# A nanobody against Clostridium shikimate kinase

The target was shikimate kinase from Clostridium: MFNNVILIGMPGSGKSTIGRLLSSKLSYGFYDTDKAIELNENMTIEEMFELKGEIYFREKERMLINDLLKMNKYVISTGGGMPIYFDNLKRLKKTGITVFINSSLEVLIKRSPNLNNRPLLKDYAEKNMRSLYYERINIYNQCDIIVQDNGYNADYIAEAITKKLFKY

The starting nanobody, numbered sequentially rather than by an antibody scheme, was: EVQLVESGGGLVQAGGSLRLFCAASGFTLRFFVVAWLRQAPGKRREWVALIGPRGRTDYADSVKDRFTISRDNAKNTVSLQMNSLKPEDTAIYFCARLTDYGQALWGQGTQVTVSS

Modelled complex:
Amino acid sequence: MFNNVILIGMPGSGKSTIGRLLSSKLSYGFYDTDKAIELNENMTIEEMFELKGEIYFREKERMLINDLLKMNKYVISTGGGMPIYFDNLKRLKKTGITVFINSSLEVLIKRSPNLNNRPLLKDYAEKNMRSLYYERINIYNQCDIIVQDNGYNADYIAEAITKKLFKY
Amino acid sequence: EVQLVESGGGLVQAGGSLRLFCAASGFTLRFFVVAWLRQAPGKRREWVALIGPRGRTDYADSVKDRFTISRDNAKNTVSLQMNSLKPEDTAIYFCARLTDYGQALWGQGTQVTVSS
Repeated sequence: MFNNVILIGMPGSGKSTIGRLLSSKLSYGFYDTDKAIELNENMTIEEMFELKGEIYFREKERMLINDLLKMNKYVISTGGGMPIYFDNLKRLKKTGITVFINSSLEVLIKRSPNLNNRPLLKDYAEKNMRSLYYERINIYNQCDIIVQDNGYNADYIAEAITKKLFKY
Repeated sequence: EVQLVESGGGLVQAGGSLRLFCAASGFTLRFFVVAWLRQAPGKRREWVALIGPRGRTDYADSVKDRFTISRDNAKNTVSLQMNSLKPEDTAIYFCARLTDYGQALWGQGTQVTVSS
């Protein structure tokens, strides 16, 4: 029925965990764009930002969409910024059905693994995430399907997506 | 190499004003939420103000209505206008940005000293 399912959302929305569950439910493959870029570059994303710069990484995200256009029957987990830069969301919509996992800010904050930066008190990280959410929400809301996550477990969210996909 | 550099700090009497600048090199600030933080002697670093890519701002209660953050994407800078300065504002001021992956980039800081 569908070529691919593209999971979109803020960092901390659980796209990889939910994506693995969803791929099992659909008998689809699972593909993580962040991990694919790291493998292709033989470098972590953190290393890319430090050594090559942010623009280098965003260009790799943009170029990866060319590969996604050739894929079929995959659940694809994207990085939080991937649909935001360039015209990437429009191109992602050509690869499959886009699904925004709209996790509440409270959920995103609880799931955030920002532990390694002492000058980044929890308060700074929370303020940054809130600001970023408001800057991105209008783009995320352009996805084909939107699922609300108010603190549900990943299996519940994967099932909710499955139900919405079969109604689409 | 990517870096942030703060400037504009100095000594000022209470009630005075200063303007701080944060300049980025090796990357563009336009896509980031950029923040100012400060660290007073013997204290933990604390958040002061932030500005989003489209200009949405937020301020700590202690500086609200006295400080104004703004961005100039053409110059690849963010600035902090500080008015009605108090001795409690004495600190090293840092600008920062945070990636989606939790990675922070900090400047070296610029000293602001407010005398009574």

Every structure and binding effect described here was computed; none was measured.

## CDR3 and CDR2

We began in the binder's CDR3 with Ala104Val, where alanine made no lasting contact with the target. Once valine was introduced, the predicted interaction weakened sharply. No reliable pose emerged, so the contacts offer no explanation, and the starting design remained the running best.

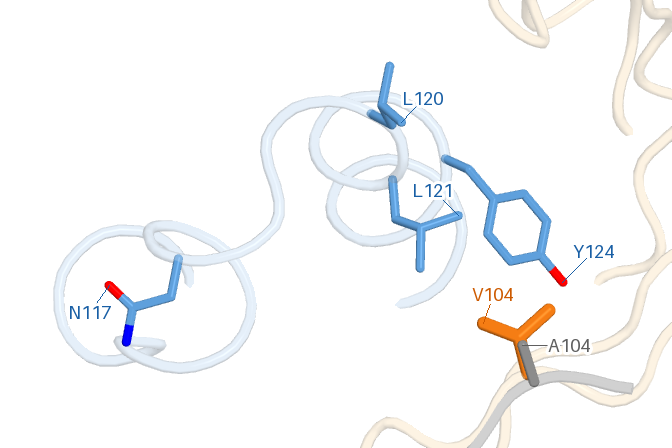
Ala104Val near the target's Leu120, Leu121 and Tyr124, with the old side chain gray, the new one orange and target residues blue. In every panel, a dashed line is a polar contact in that particular model; a bond that most other predictions lack is treated as absent in the text.

Next came Arg54Ser in CDR2, where arginine lay against the target's Glu135 and hydrogen-bonded to it through the backbone. With serine, the binder was expected to bind more tightly, and this became the running best. The backbone bond survived, and the side chain now bonded to Glu135 too. Arginine had formed no salt bridge, so a short hydroxyl probably served this glutamate better.

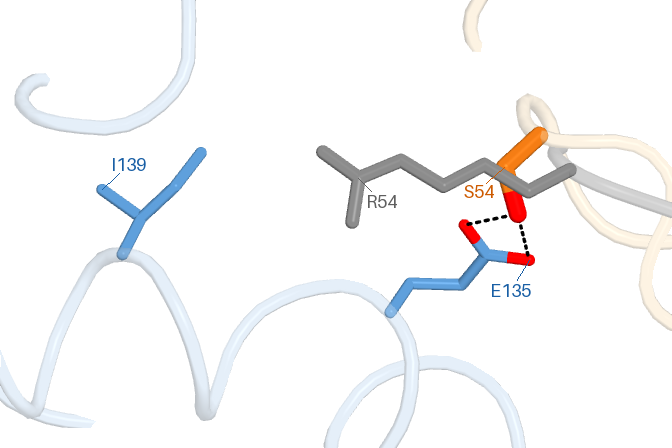
Arg54Ser with the target's Glu135 and Ile139.

Back in CDR3, Leu98Phe replaced a leucine that touched the target's Ala125 and Asn128 and made a backbone hydrogen bond to Tyr124. The predicted outcome was a large loss of affinity, and leucine stayed. The model found no convincing pose, perhaps because a rigid ring was too bulky here.

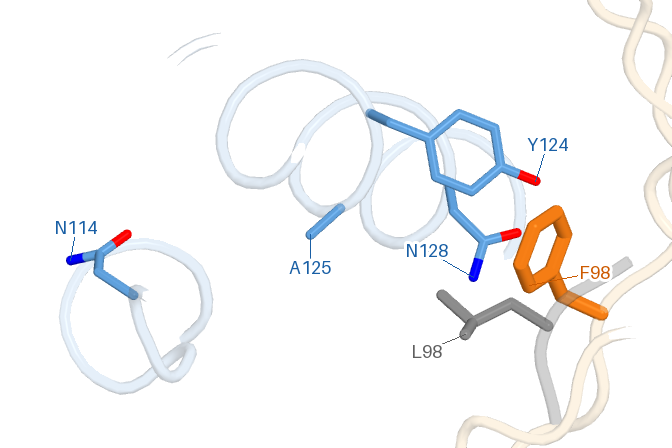
Leu98Phe with the target's Tyr124, Ala125 and Asn128.

Leu98Ile replaced that same leucine. When it was engineered in, the target was predicted to find the binder a tighter partner, and we had a new running best. Isoleucine met the target's Leu115, Tyr124 and Asn128. Branching closer to the backbone apparently improved the hydrophobic fit without adding bulk.

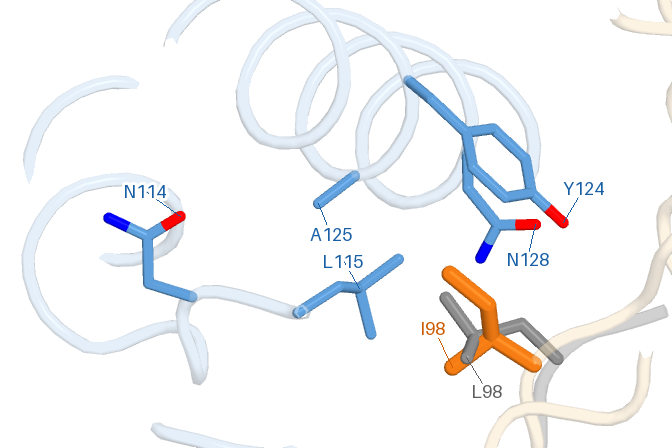
Leu98Ile with the target's Leu115, Tyr124, Ala125 and Asn128.

## The loops around Phe49, Glu54 and Glu135 of the target

In CDR1, Phe31Tyr altered a ring resting on the target's Glu54, Ile55 and Tyr85. Once it was introduced, the modelled interaction persisted essentially unaltered, and the substitution was not kept. Tyrosine had the same neighbours and added a backbone hydrogen bond to Tyr85, which seemingly contributed little.

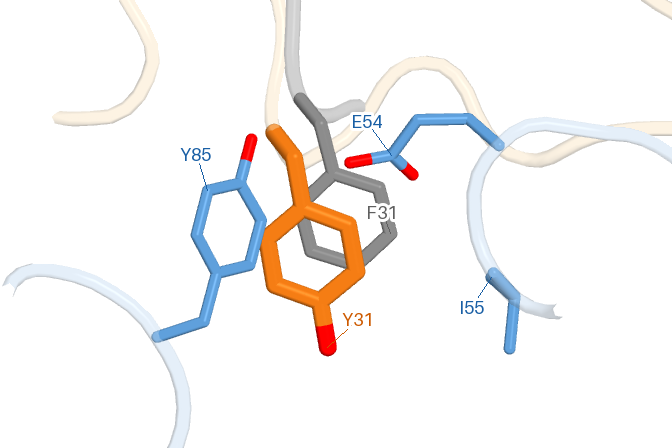
Phe31Tyr with the target's Glu54, Ile55 and Tyr85.

Thr99Asp changed a CDR3 threonine that leaned on the target's Phe49. With aspartate, the binder was expected to bind less tightly, so threonine stayed. The contact remained, but a carboxylate was probably a poor match for an aromatic surface in an already acidic stretch of the target.

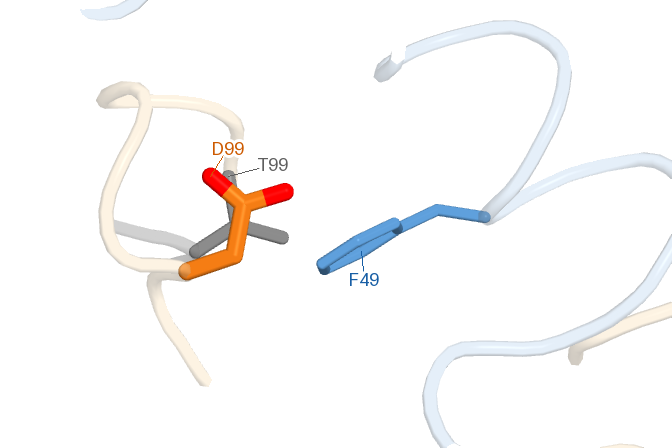
Thr99Asp with the target's Phe49.

Pro53Lys replaced the CDR2 proline lying against the target's Glu135. The prediction was a steep drop in affinity, and the design was set aside. Although lysine might have paired with glutamate, no dependable pose appeared. The loop may have needed proline's compact, rigid shape.

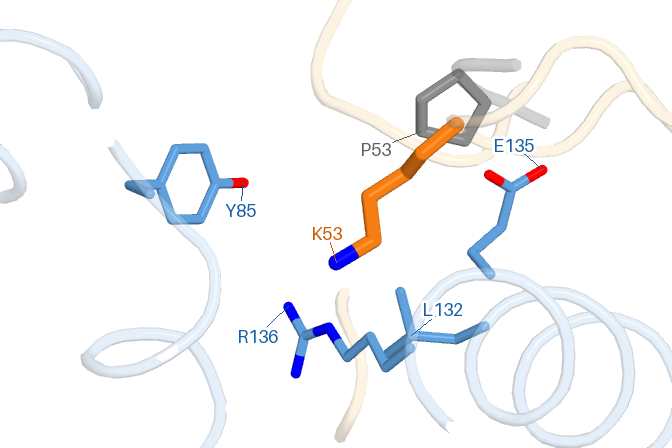
Pro53Lys, laid onto the earlier design's pose, with the target's Leu132, Glu135 and Arg136.

The next design combined Thr28His and Phe32Tyr in CDR1. Threonine had touched the target's Ile55 and bonded through its backbone to Glu54, while phenylalanine had met Phe49 and Glu54. With both engineered in, the model gave the target a looser partner, and neither was kept.

His28 retained Ile55 but lost the backbone bond, and Tyr32 hydrogen-bonded to Glu54 but left Phe49. The binder's Gly26 and Phe27 also engaged Glu54. The polar gains may not have repaid the losses, though neither substitution can be blamed individually.

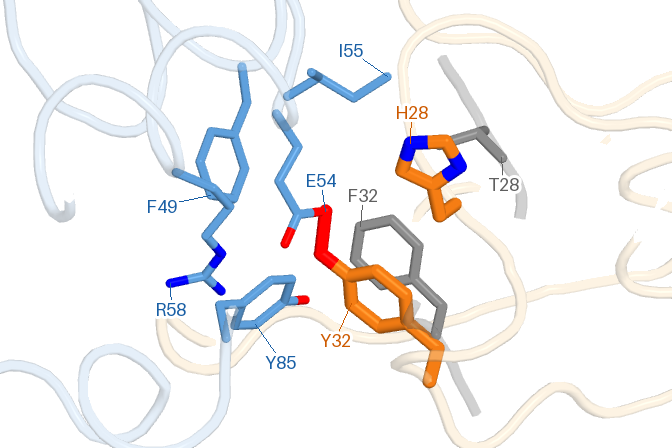
Thr28His and Phe32Tyr with the target's Phe49, Glu54 and Ile55.

## Facing the target's helix from Tyr124 to Glu135

Gly52Tyr put a ring in CDR2, where glycine had only grazed the target's Ser131 and Glu135. Once it was introduced, the computed interaction weakened greatly, and glycine stayed. Tyrosine pressed on Ser131. The binder's Val33 shifted from Ser131 to Tyr124 and its Trp47 bonded to Asp123, while its Leu37 lost Tyr124 and its Ser54 lost a hydrogen bond to Glu135. The ring seemed to have wedged the binder out of position.

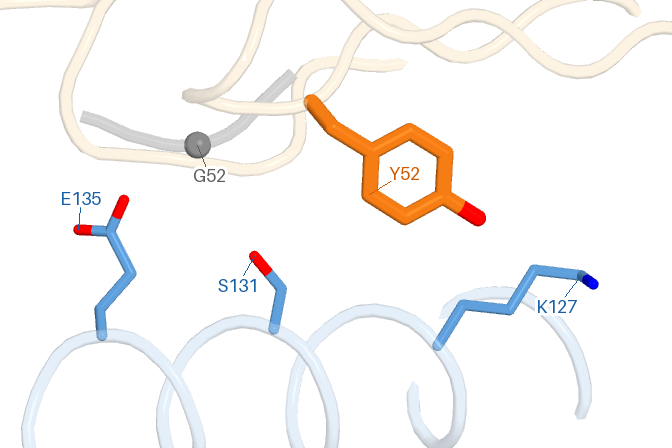
Gly52Tyr with the target's Lys127, Ser131 and Glu135.

Val33Trp enlarged a CDR1 valine nestled against the target's Asn128, Ser131 and Leu132. With tryptophan, the binder was expected to bind far less tightly, and we kept valine. There was no trustworthy pose; an indole was probably too large for so close a fit against the helix.

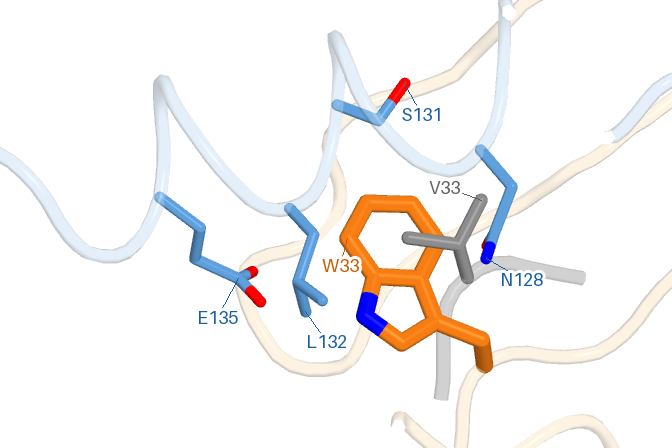
Val33Trp with the target's Asn128, Ser131 and Leu132.

Leu50Val shortened the CDR2 leucine that lay along the target's Lys127. The predicted result was a major loss of affinity, leaving the running best unchanged. The complex could not be modelled with confidence. Leucine's reach may have been needed to cover the hydrocarbon stem of that lysine.

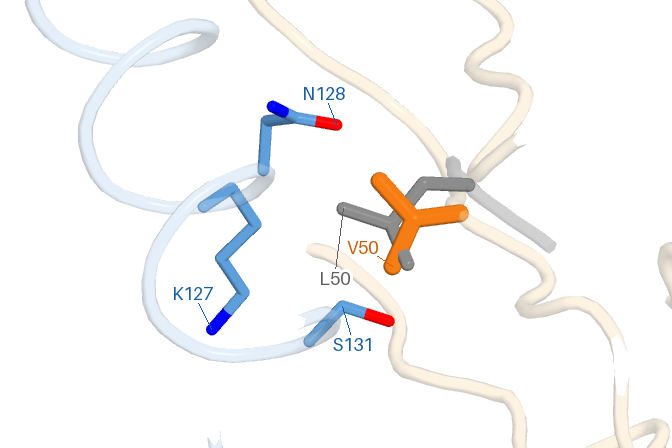
Leu50Val with the target's Lys127, Asn128 and Ser131.

## CDR1 beside the target's Glu54 and Tyr85

Phe27His changed a CDR1 ring that only brushed the target's Glu54. With histidine built in, the target was predicted to find a much looser partner, so phenylalanine stayed. Histidine skimmed Glu54 and Ile55, while the binder's Arg97 gained a salt bridge to Glu54 and its Gly102 a backbone bond to Asn114. These contacts do not explain the loss.

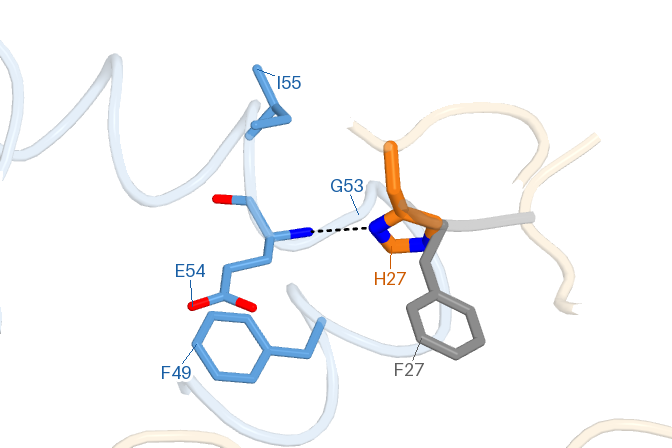
Phe27His with the target's Gly53, Glu54 and Ile55.

Phe27Trp replaced the same lightly engaged ring. Once it was introduced, the predicted interaction weakened, and this design too was dropped. Tryptophan just reached the target's Ile55, and the binder's Arg97 again paired with Glu54. Since both replacements cost something with so little target contact, phenylalanine may have been supporting the loop's own shape.

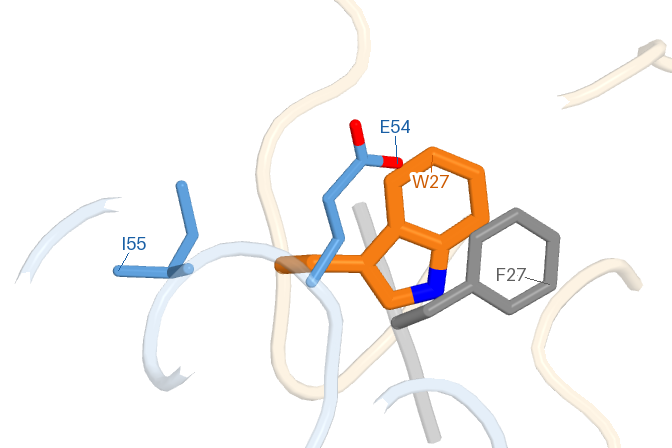
Phe27Trp with the target's Glu54 and Ile55.

Then Phe31Tyr returned alongside Phe32Val. The binder's Phe31 had been touching the target's Glu54, Ile55 and Tyr85, and its Phe32 had met Phe49 and Glu54. With the pair, the binder was expected to bind more tightly, and both entered the running best.

Tyr31 now lay on the target's Ile84 and Tyr85 and hydrogen-bonded to the backbone of Phe86, while Val32 scarcely reached Tyr85. The binder's Val2 settled against Phe49 and Gly53, bonding backbone to backbone with Phe49, although its Trp106 left Tyr124. Phe31Tyr alone had been neutral, so the smaller valine may have let the loop resettle. Valine was never tried alone, however, and the gain may have required both.

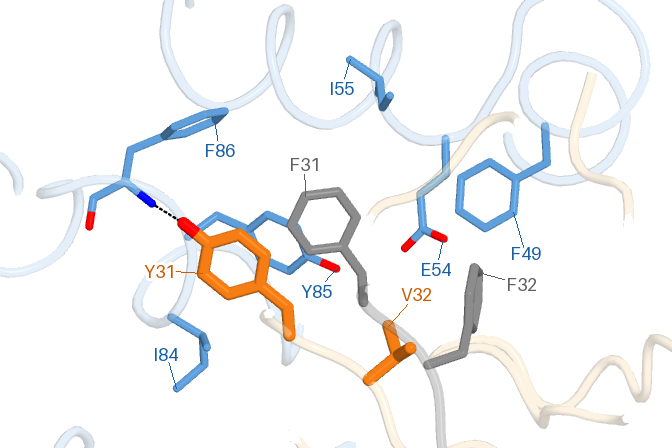
Phe31Tyr and Phe32Val with the target's Phe49, Glu54, Ile84, Tyr85 and Phe86.

## Positions in CDR3 and CDR2

Ile98Lys brought a charge to CDR3, where isoleucine touched the target's Leu115, Tyr124, Ala125 and Asn128. The predicted outcome was a loss of affinity, and isoleucine stayed. Lysine held these contacts except Leu115. The binder's Trp106 regained Tyr124, but its Val2 lost both the backbone bond to Phe49 and a contact with Glu54. The site apparently preferred a compact, uncharged side chain.

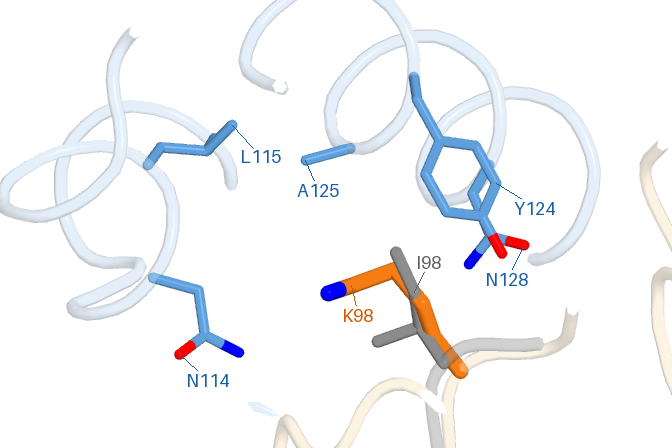
Ile98Lys with the target's Leu115, Tyr124, Ala125 and Asn128.

Gly55Gln changed a CDR2 glycine at the fringe of the target's Glu135. With glutamine engineered in, the model gave the target an essentially unchanged partner, and the running best stood. Glutamine made no persistent contact and probably faced solvent.

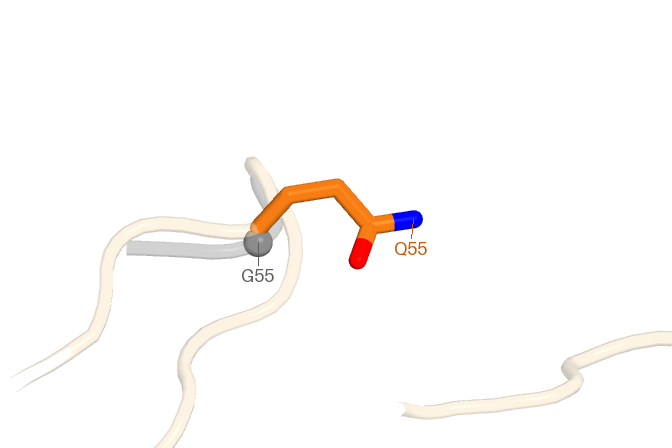
Gly55Gln, with no target residue close enough to be drawn.

## What the predictions favored

The best design overall carried Phe31Tyr, Phe32Val, Arg54Ser and Leu98Ile. It had a confidently modelled interface and was predicted to bind far better than the start.

Its sequence was: EVQLVESGGGLVQAGGSLRLFCAASGFTLRYVVVAWLRQAPGKRREWVALIGPSGRTDYADSVKDRFTISRDNAKNTVSLQMNSLKPEDTAIYFCARITDYGQALWGQGTQVTVSS

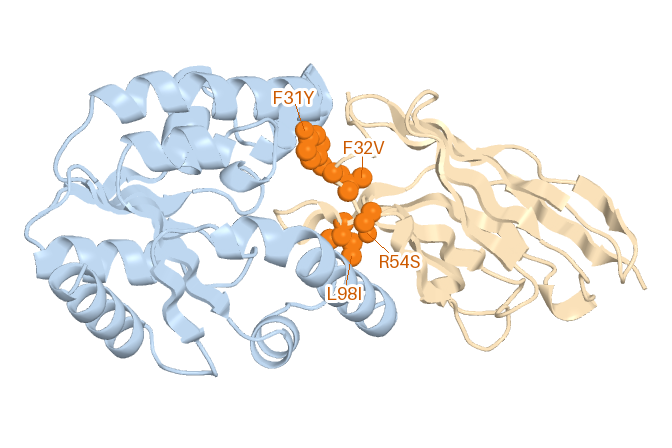
The final complex, with the target pale blue, the binder pale orange and the side chains that differ from the start as orange spheres.

Along the target's helix from Tyr124 to Glu135, the predictions favored closely fitted binder side chains: isoleucine at 98 reaching to Leu115, valine at 33, and leucine at 50 over Lys127. Near Glu135, they favored glycine at 52, proline at 53 and a small hydrogen-bonding serine at 54.

Across the site, they favored Tyr31 paired with Val32 near the target's Tyr85, phenylalanine at 27, and an uncharged Thr99 against Phe49. The binder's Asp100 formed salt bridges with Arg58 and Arg136, and its Tyr101 bonded to Asp34 amid Ile45, Phe49 and Phe57. Both looked central, but neither was varied.

The predictions argued against large rings at binder positions 33, 52 and 98, lysine at 53 or 98, aspartate at 99, and valine at 50 or 104. New hydrogen bonds and salt bridges did not by themselves ensure better predicted binding; this target appeared to reward a snug fit first.